# Reshaping a minibinder against a phage integrase SAM-like domain

Our target is an N-terminal phage integrase SAM-like domain-containing protein from Kitasatospora phosalacinea, possibly just one domain of it: MLDAEYRGVYEDRTLRVGVFLYEWLEAKRPALAPNTWAGYRACIERDLVPAFGGMVLLDLRPKHIDAWVGAQLAAGRGSTIVHHAVAMLRGALNHAVRTWRLRYNPAKHSVPP

Our starting design is a 72-residue minibinder: SPFPFYLGLNDKEYFKKEQKNLIKYIKNQKITDEKAIKDLVEAFLEIAASNRGGKPDKEAKKELLKEIKELQ

A model of the two together, with the target as the first chain:
Amino acid sequence: MLDAEYRGVYEDRTLRVGVFLYEWLEAKRPALAPNTWAGYRACIERDLVPAFGGMVLLDLRPKHIDAWVGAQLAAGRGSTIVHHAVAMLRGALNHAVRTWRLRYNPAKHSVPP
Amino acid sequence: SPFPFYLGLNDKEYFKKEQKNLIKYIKNQKITDEKAIKDLVEAFLEIAASNRGGKPDKEAKKELLKEIKELQ
């Protein structure tokens, strides 16, 4: 048996952030108005997936989010847009914690722009 | 949509721009603490390498840190 199974947390290193975000987005569909859902999808596809989508979910850390936020602000992205993207990532990662895919939310204490 | 394949098509140009934006951020915020700079550079290179399934290039790290130091 794997050590992770005996510790009560299954580690799935094949799950990438992008795949998780799309799964989360589909799970949100019944709870969201269609225009709101489309806005979530746009943020995921435009902002989050290009940056983090290929990263293994278990490898995502606060430092990665902070570095990305800094780069976005320096590129002239509006702080409201960047703040919205981070908040969406934080909400999705809360679900990853609730479903035992992460022990902690790496976006929980990200500095707001 | 073919999510991992999609990222592979554009990740080189995307991260080339993002590297310049990170350097600009460090300069604009007047970040001079060597540990803070190292941490930001390492985090960025980890993100960029993950889309290729690899680890950060040690020489790319050295060159980026040198470039930032020369701008201080």

Nothing you will see was made or tested in a lab; the structures and binding effects are all predictions.

The site is mostly helical. The binder's second helix lies against target P50, A51 and the alanine-rich stretch from W68 to A75. Its third helix meets target G54, M55, K63, H64 and A67. In each round we make substitutions in the best design so far, which I'll call the reference, and compare the two.

## 1. A43F

We begin in the binder's third helix, where A43 rests against target K63 and H64. We give it a phenyl ring with A43F.

Predicted binding is far weaker, and the variant has no reliable placement on the target. The helices probably sit too close here to admit a ring.

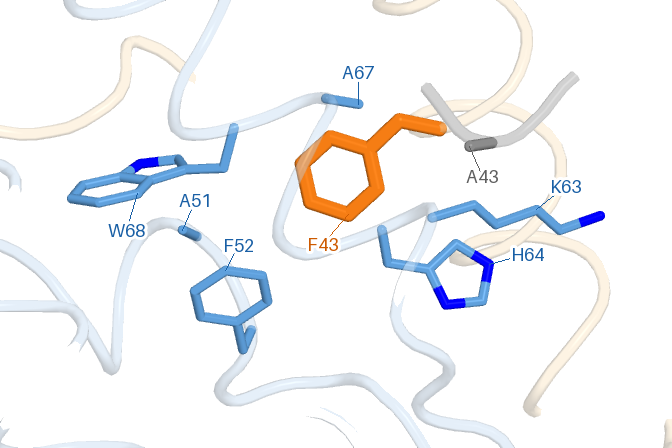
Binder A43F near target K63, H64 and A67, with the old side chain gray, the new one orange and target residues blue. Here and below, any dashes link polar atoms that lie close in one sampled model; the text counts only contacts that most of the models share.

## 2. E18D

In the second helix, binder E18 hydrogen-bonds to target Q72. E18D keeps the charge and removes one methylene.

The variant ranks far worse. Aspartate only grazes target A71 and Q72, and the hydrogen bond is gone. Glutamate's extra reach appears to matter.

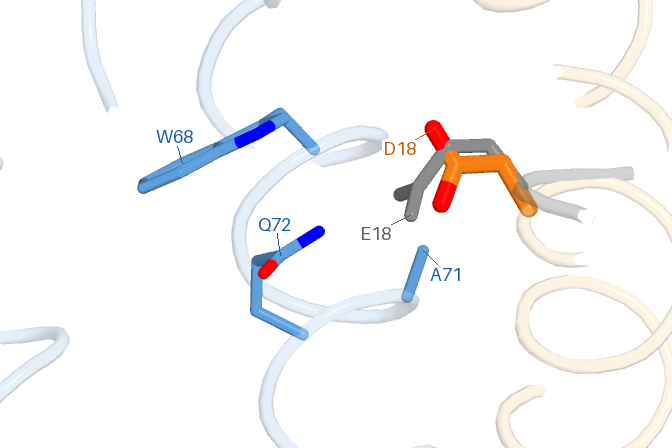
Binder E18D beside target W68, A71 and Q72.

## 3. E46R

Binder E46 makes a salt bridge with target K63 and a hydrogen bond with target H64. E46R reverses its charge.

This is predicted to weaken binding sharply, and the complex becomes uncertain. An arginine facing a lysine likely turns attraction into repulsion.

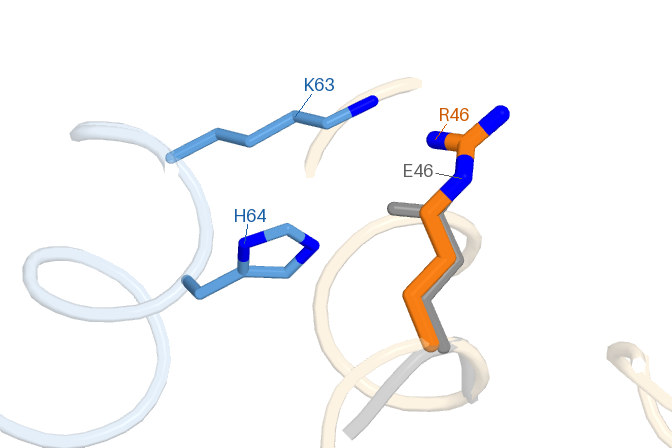
Binder E46R, overlaid on the reference pose, with target K63 and H64.

## 4. A43F+N51F

Now we combine A43F, facing target K63 and H64, with N51F. Binder N51 hydrogen-bonds to the backbone of target G54.

The pair underperforms badly in silico, with no dependable pose. Phenylalanine cannot make that hydrogen bond, but A43F alone already does comparable damage, so we cannot judge N51F.

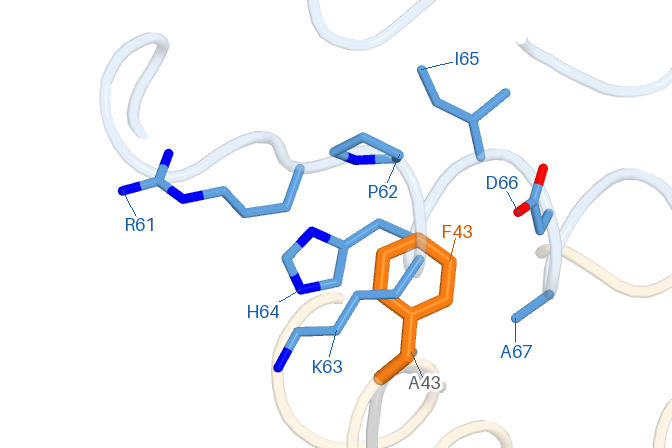
Binder A43F, overlaid on the reference pose, with target R61 through A67.

## 5. L22P+K24M

Binder L22 brushes target A67 and A71, while binder K24 lies against target A74 and hydrogen-bonds to its backbone. We try L22P+K24M.

This ranks far lower and finds no settled position. Proline tends to disrupt a helix, and methionine lacks lysine's hydrogen-bonding amine. Either could be responsible.

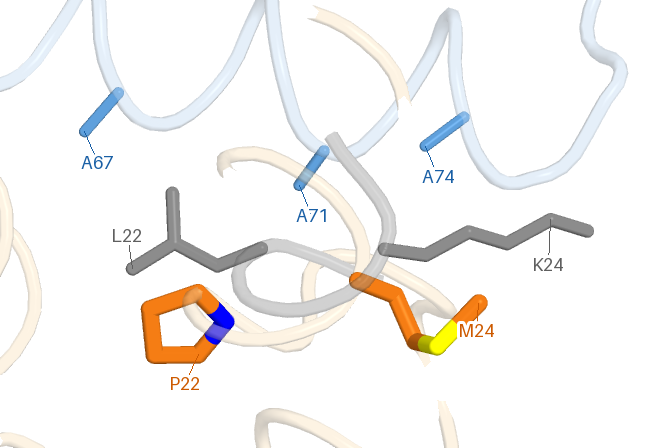
Binder L22P+K24M, overlaid on the reference pose, near target A67, A71 and A74.

## 6. N21D

Binder N21 sits against target A71 and A75. N21D swaps its amide for a carboxylate of nearly the same shape.

Predicted binding is much weaker, and no trustworthy pose emerges. Alanines offer a charge no partner, so the cost may come from shielding it from water.

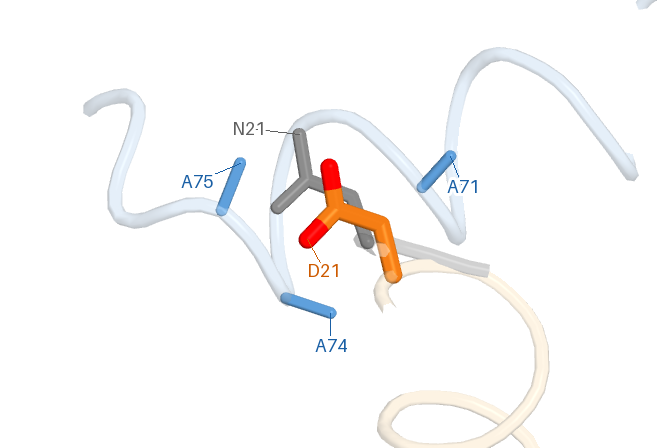
Binder N21D beside target A71, A74 and A75.

## 7. F3L+N21D

Next, N21D, facing those same alanines, comes with F3L. Binder F3 lies in the N-terminal loop and touches target G53.

The variant ranks far worse, and its placement is unclear. N21D could explain this by itself; we learn only that F3L does not rescue it.

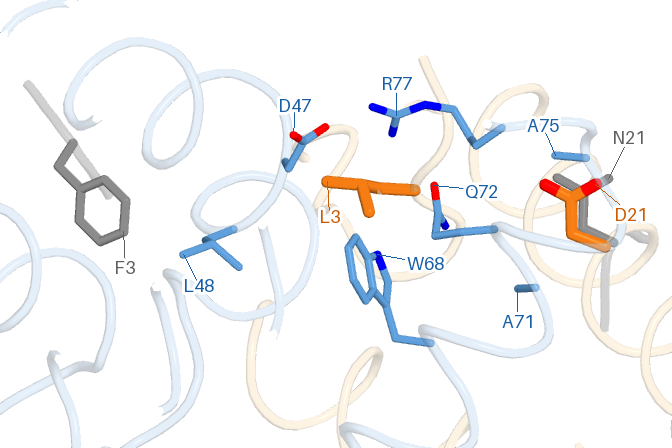
Binder F3L+N21D, overlaid on the reference pose, with target W68, A71, Q72 and A75.

## 8. F15Y+S50D

Binder F15 contacts target A51, and binder S50 contacts target M55. F15Y+S50D adds a hydroxyl to one and a negative charge to the other.

The ranking is about level, and we keep the reference. The binder does adopt a different pose, in which its Y15 has no lasting target contact and its D50 forms a salt bridge with target R61. Gains and losses may cancel.

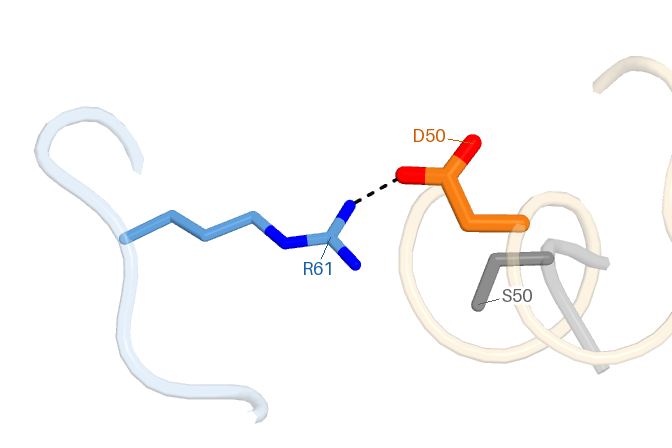
Binder S50D and target R61, with the old binder overlaid on the new pose.

## 9. S1W+L40F

Binder S1 makes no consistent target contact, while binder L40, in the third helix, rests on target A67. S1W+L40F makes both aromatic.

Together they are predicted to weaken binding greatly, leaving no convincing pose. A ring at 40 may crowd the neighboring target helix, though we cannot rule out the tryptophan.

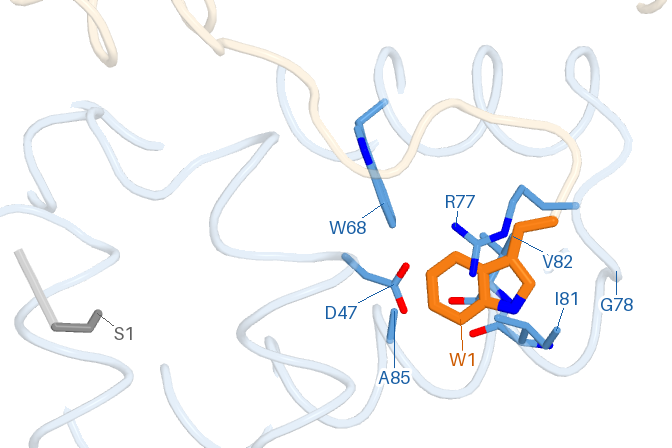
Binder S1W, overlaid on the reference pose, near target W68, R77 and I81.

## 10. F3L+Y25E

Binder F3 and Y25 each cover a target glycine, G53 and G70 respectively. F3L+Y25E removes both rings.

This ranks far lower, although both new residues reach the target: binder L3 touches target V19, and binder E25 touches target G70 and A74. Glycine exposes backbone that a flat ring may cover better, but we cannot divide the loss between the substitutions.

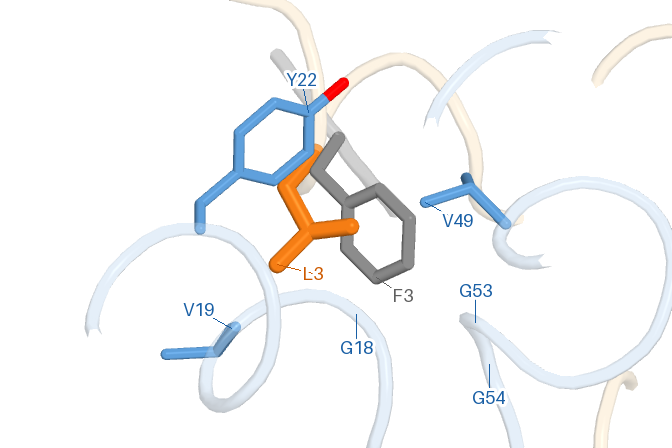
Binder F3L among target G18, V19, Y22, V49 and G53.

## 11. N21Q+L22T

We return to binder N21, against target A71 and A75, and binder L22, which skims target A67 and A71. The substitutions are N21Q+L22T.

The result is far weaker predicted binding and an unresolved pose. Glutamine may be too long, or the beta-branched threonine may unsettle the helix.

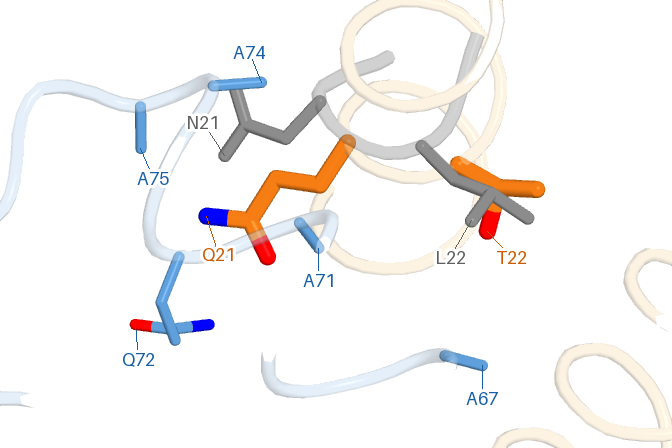
Binder N21Q+L22T, overlaid on the reference pose, near target A67, A71 and A75.

## 12. L22Y+F44L

Binder L22 lightly touches target A67 and A71, and binder F44 lightly touches target A67. L22Y+F44L adds a ring to the second helix and takes one from the third.

The variant underperforms by a wide margin in silico and has no credible pose. Such faint contacts explain little, so packing within the binder may be involved.

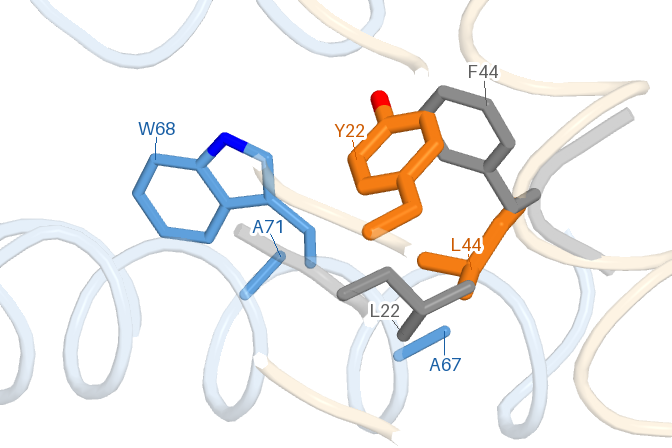
Binder L22Y+F44L near target A67, W68 and A71.

## 13. A36R+P56L

Neither binder A36, in the third helix, nor binder P56, in a loop, makes regular contact with the target. We try A36R+P56L.

The pair ranks better, and we carry both forward in a new reference. Neither new side chain holds a contact either, so the interface does not explain the gain. An effect on the binder's own shape or charge is possible.

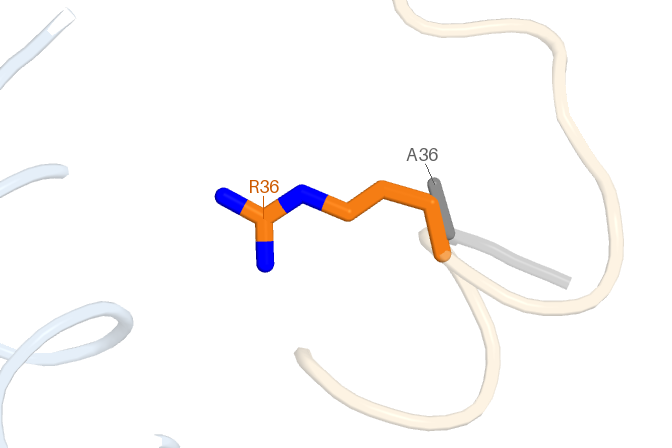
Binder A36R, with no target residue close enough to be drawn.

## 14. S50A

Binder S50 lies against target M55. S50A removes just its hydroxyl.

Predicted binding is stronger, so S50A joins the reference. The binder's alanine touches the same methionine. In this pose a nonpolar methyl probably suits that neighbor better, and alanine also favors a helix.

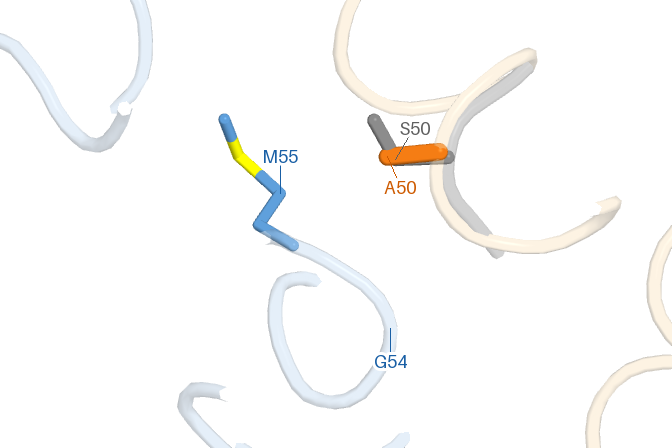
Binder S50A beside target G54 and M55.

## 15. D39Q

Binder D39, in the third helix, has no stable target contact. D39Q makes it longer and neutral.

Predicted binding is essentially unchanged, and we leave the substitution behind. Yet binder Q39 now touches target K63, and binder R36 gains a salt bridge with target D66. Extra contacts do not guarantee a better rank.

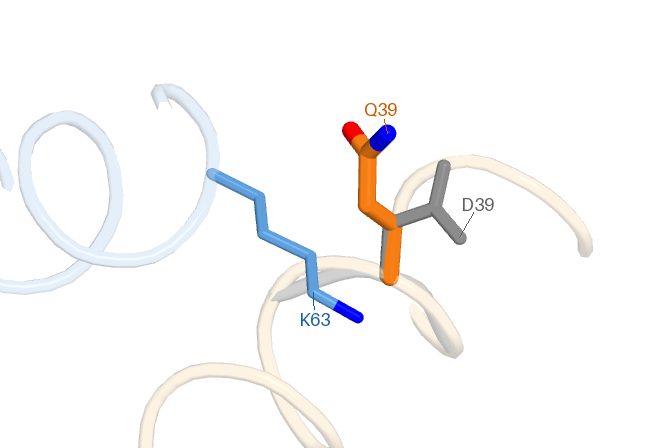
Binder D39Q beside target K63.

## 16. Y25M

Binder Y25 covers target G70. Y25M replaces its ring with a flexible, nonpolar chain.

The variant ranks lower. Methionine still reaches target G70, but binder K24 loses its hydrogen bond to the backbone of target A74. The ring may help hold this stretch of helix in position.

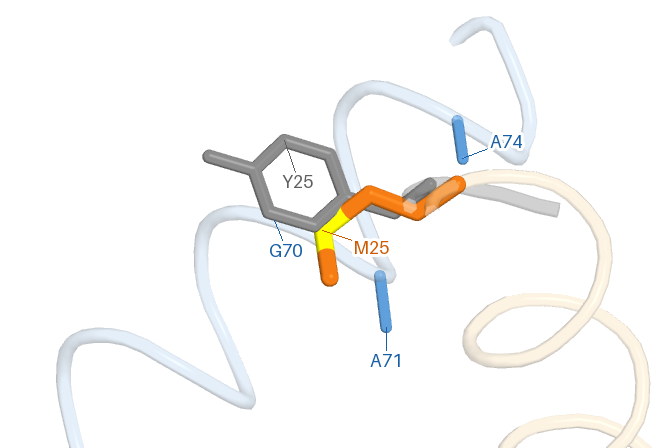
Binder Y25M near target G70, A71 and A74.

## 17. A43G+F44L

Binder A43 sits against target K63 and H64, and binder F44 grazes target A67. A43G+F44L shrinks both.

This outperforms the reference in silico, and we keep both substitutions. Binder G43 only skims target K63, H64 and A67, while binder L44 still grazes A67. Farther away, binder F5 gains contacts with target G18, V19 and G53, and binder Y14 loses target P50 and A51.

Less bulk may let the binder settle differently. We cannot credit either substitution alone, since F44L's earlier appearance also came with a partner.

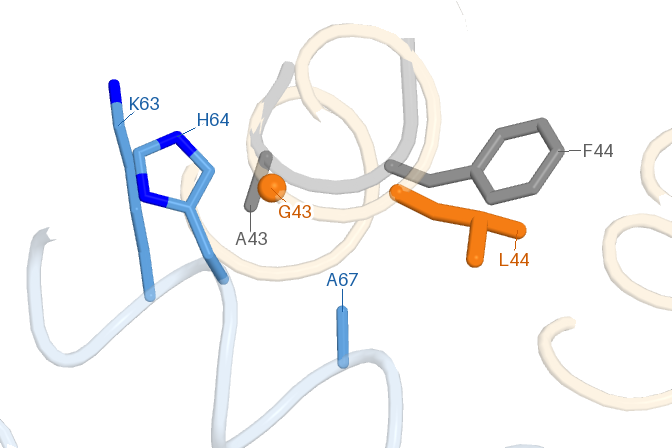
Binder A43G+F44L facing target K63, H64 and A67.

## The final design and what the target wants

Our best design carries A36R+A43G+F44L+S50A+P56L. It ranks far higher than the start, and its interface is predicted with confidence.

Here is its sequence: SPFPFYLGLNDKEYFKKEQKNLIKYIKNQKITDEKRIKDLVEGLLEIAAANRGGKLDKEAKKELLKEIKELQ

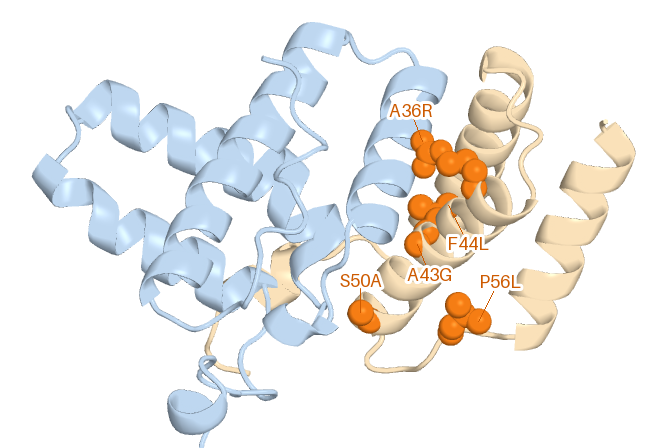
The final complex, with the target pale blue, the binder pale orange and side chains that differ from the start as orange spheres.

So what do the predictions favor? First, well-matched polar partners. Binder 18 needs glutamate's reach to target Q72, and binder 46 needs an acid facing target K63 and H64. The final model adds salt bridges from binder E42 to target K63 and from binder R36 to target D66. Binder K24 hydrogen-bonds to the backbone of target A74, and binder N51 to that of target P50 and G54, though neither is varied alone.

Second, they favor close, uncharged packing. On the binder, that means a small residue at 43, alanine at 50 against target M55, a neutral asparagine at 21 against the target's alanines, and tyrosine at 25 over target G70. Binder L22 and L40 meet target A67, and binder I47 meets target F52, M55 and H64.

Third, the final model uses the binder's N-terminal region. Its aromatic F5 lies among target R16, G18, V19, Y22, V49 and G53, with binder L9 alongside and binder N10 hydrogen-bonding to the backbone of target P50. None of these three is substituted, so that lesson rests on the structure alone.

Finally, the predictions advise against bulk at binder 43, a shorter acid at 18, a negative charge at 21, a positive charge at 46, and losing the ring at 25. Treat binder L22 with care too: every variant that replaces it ranks far worse, although each also carries a second substitution.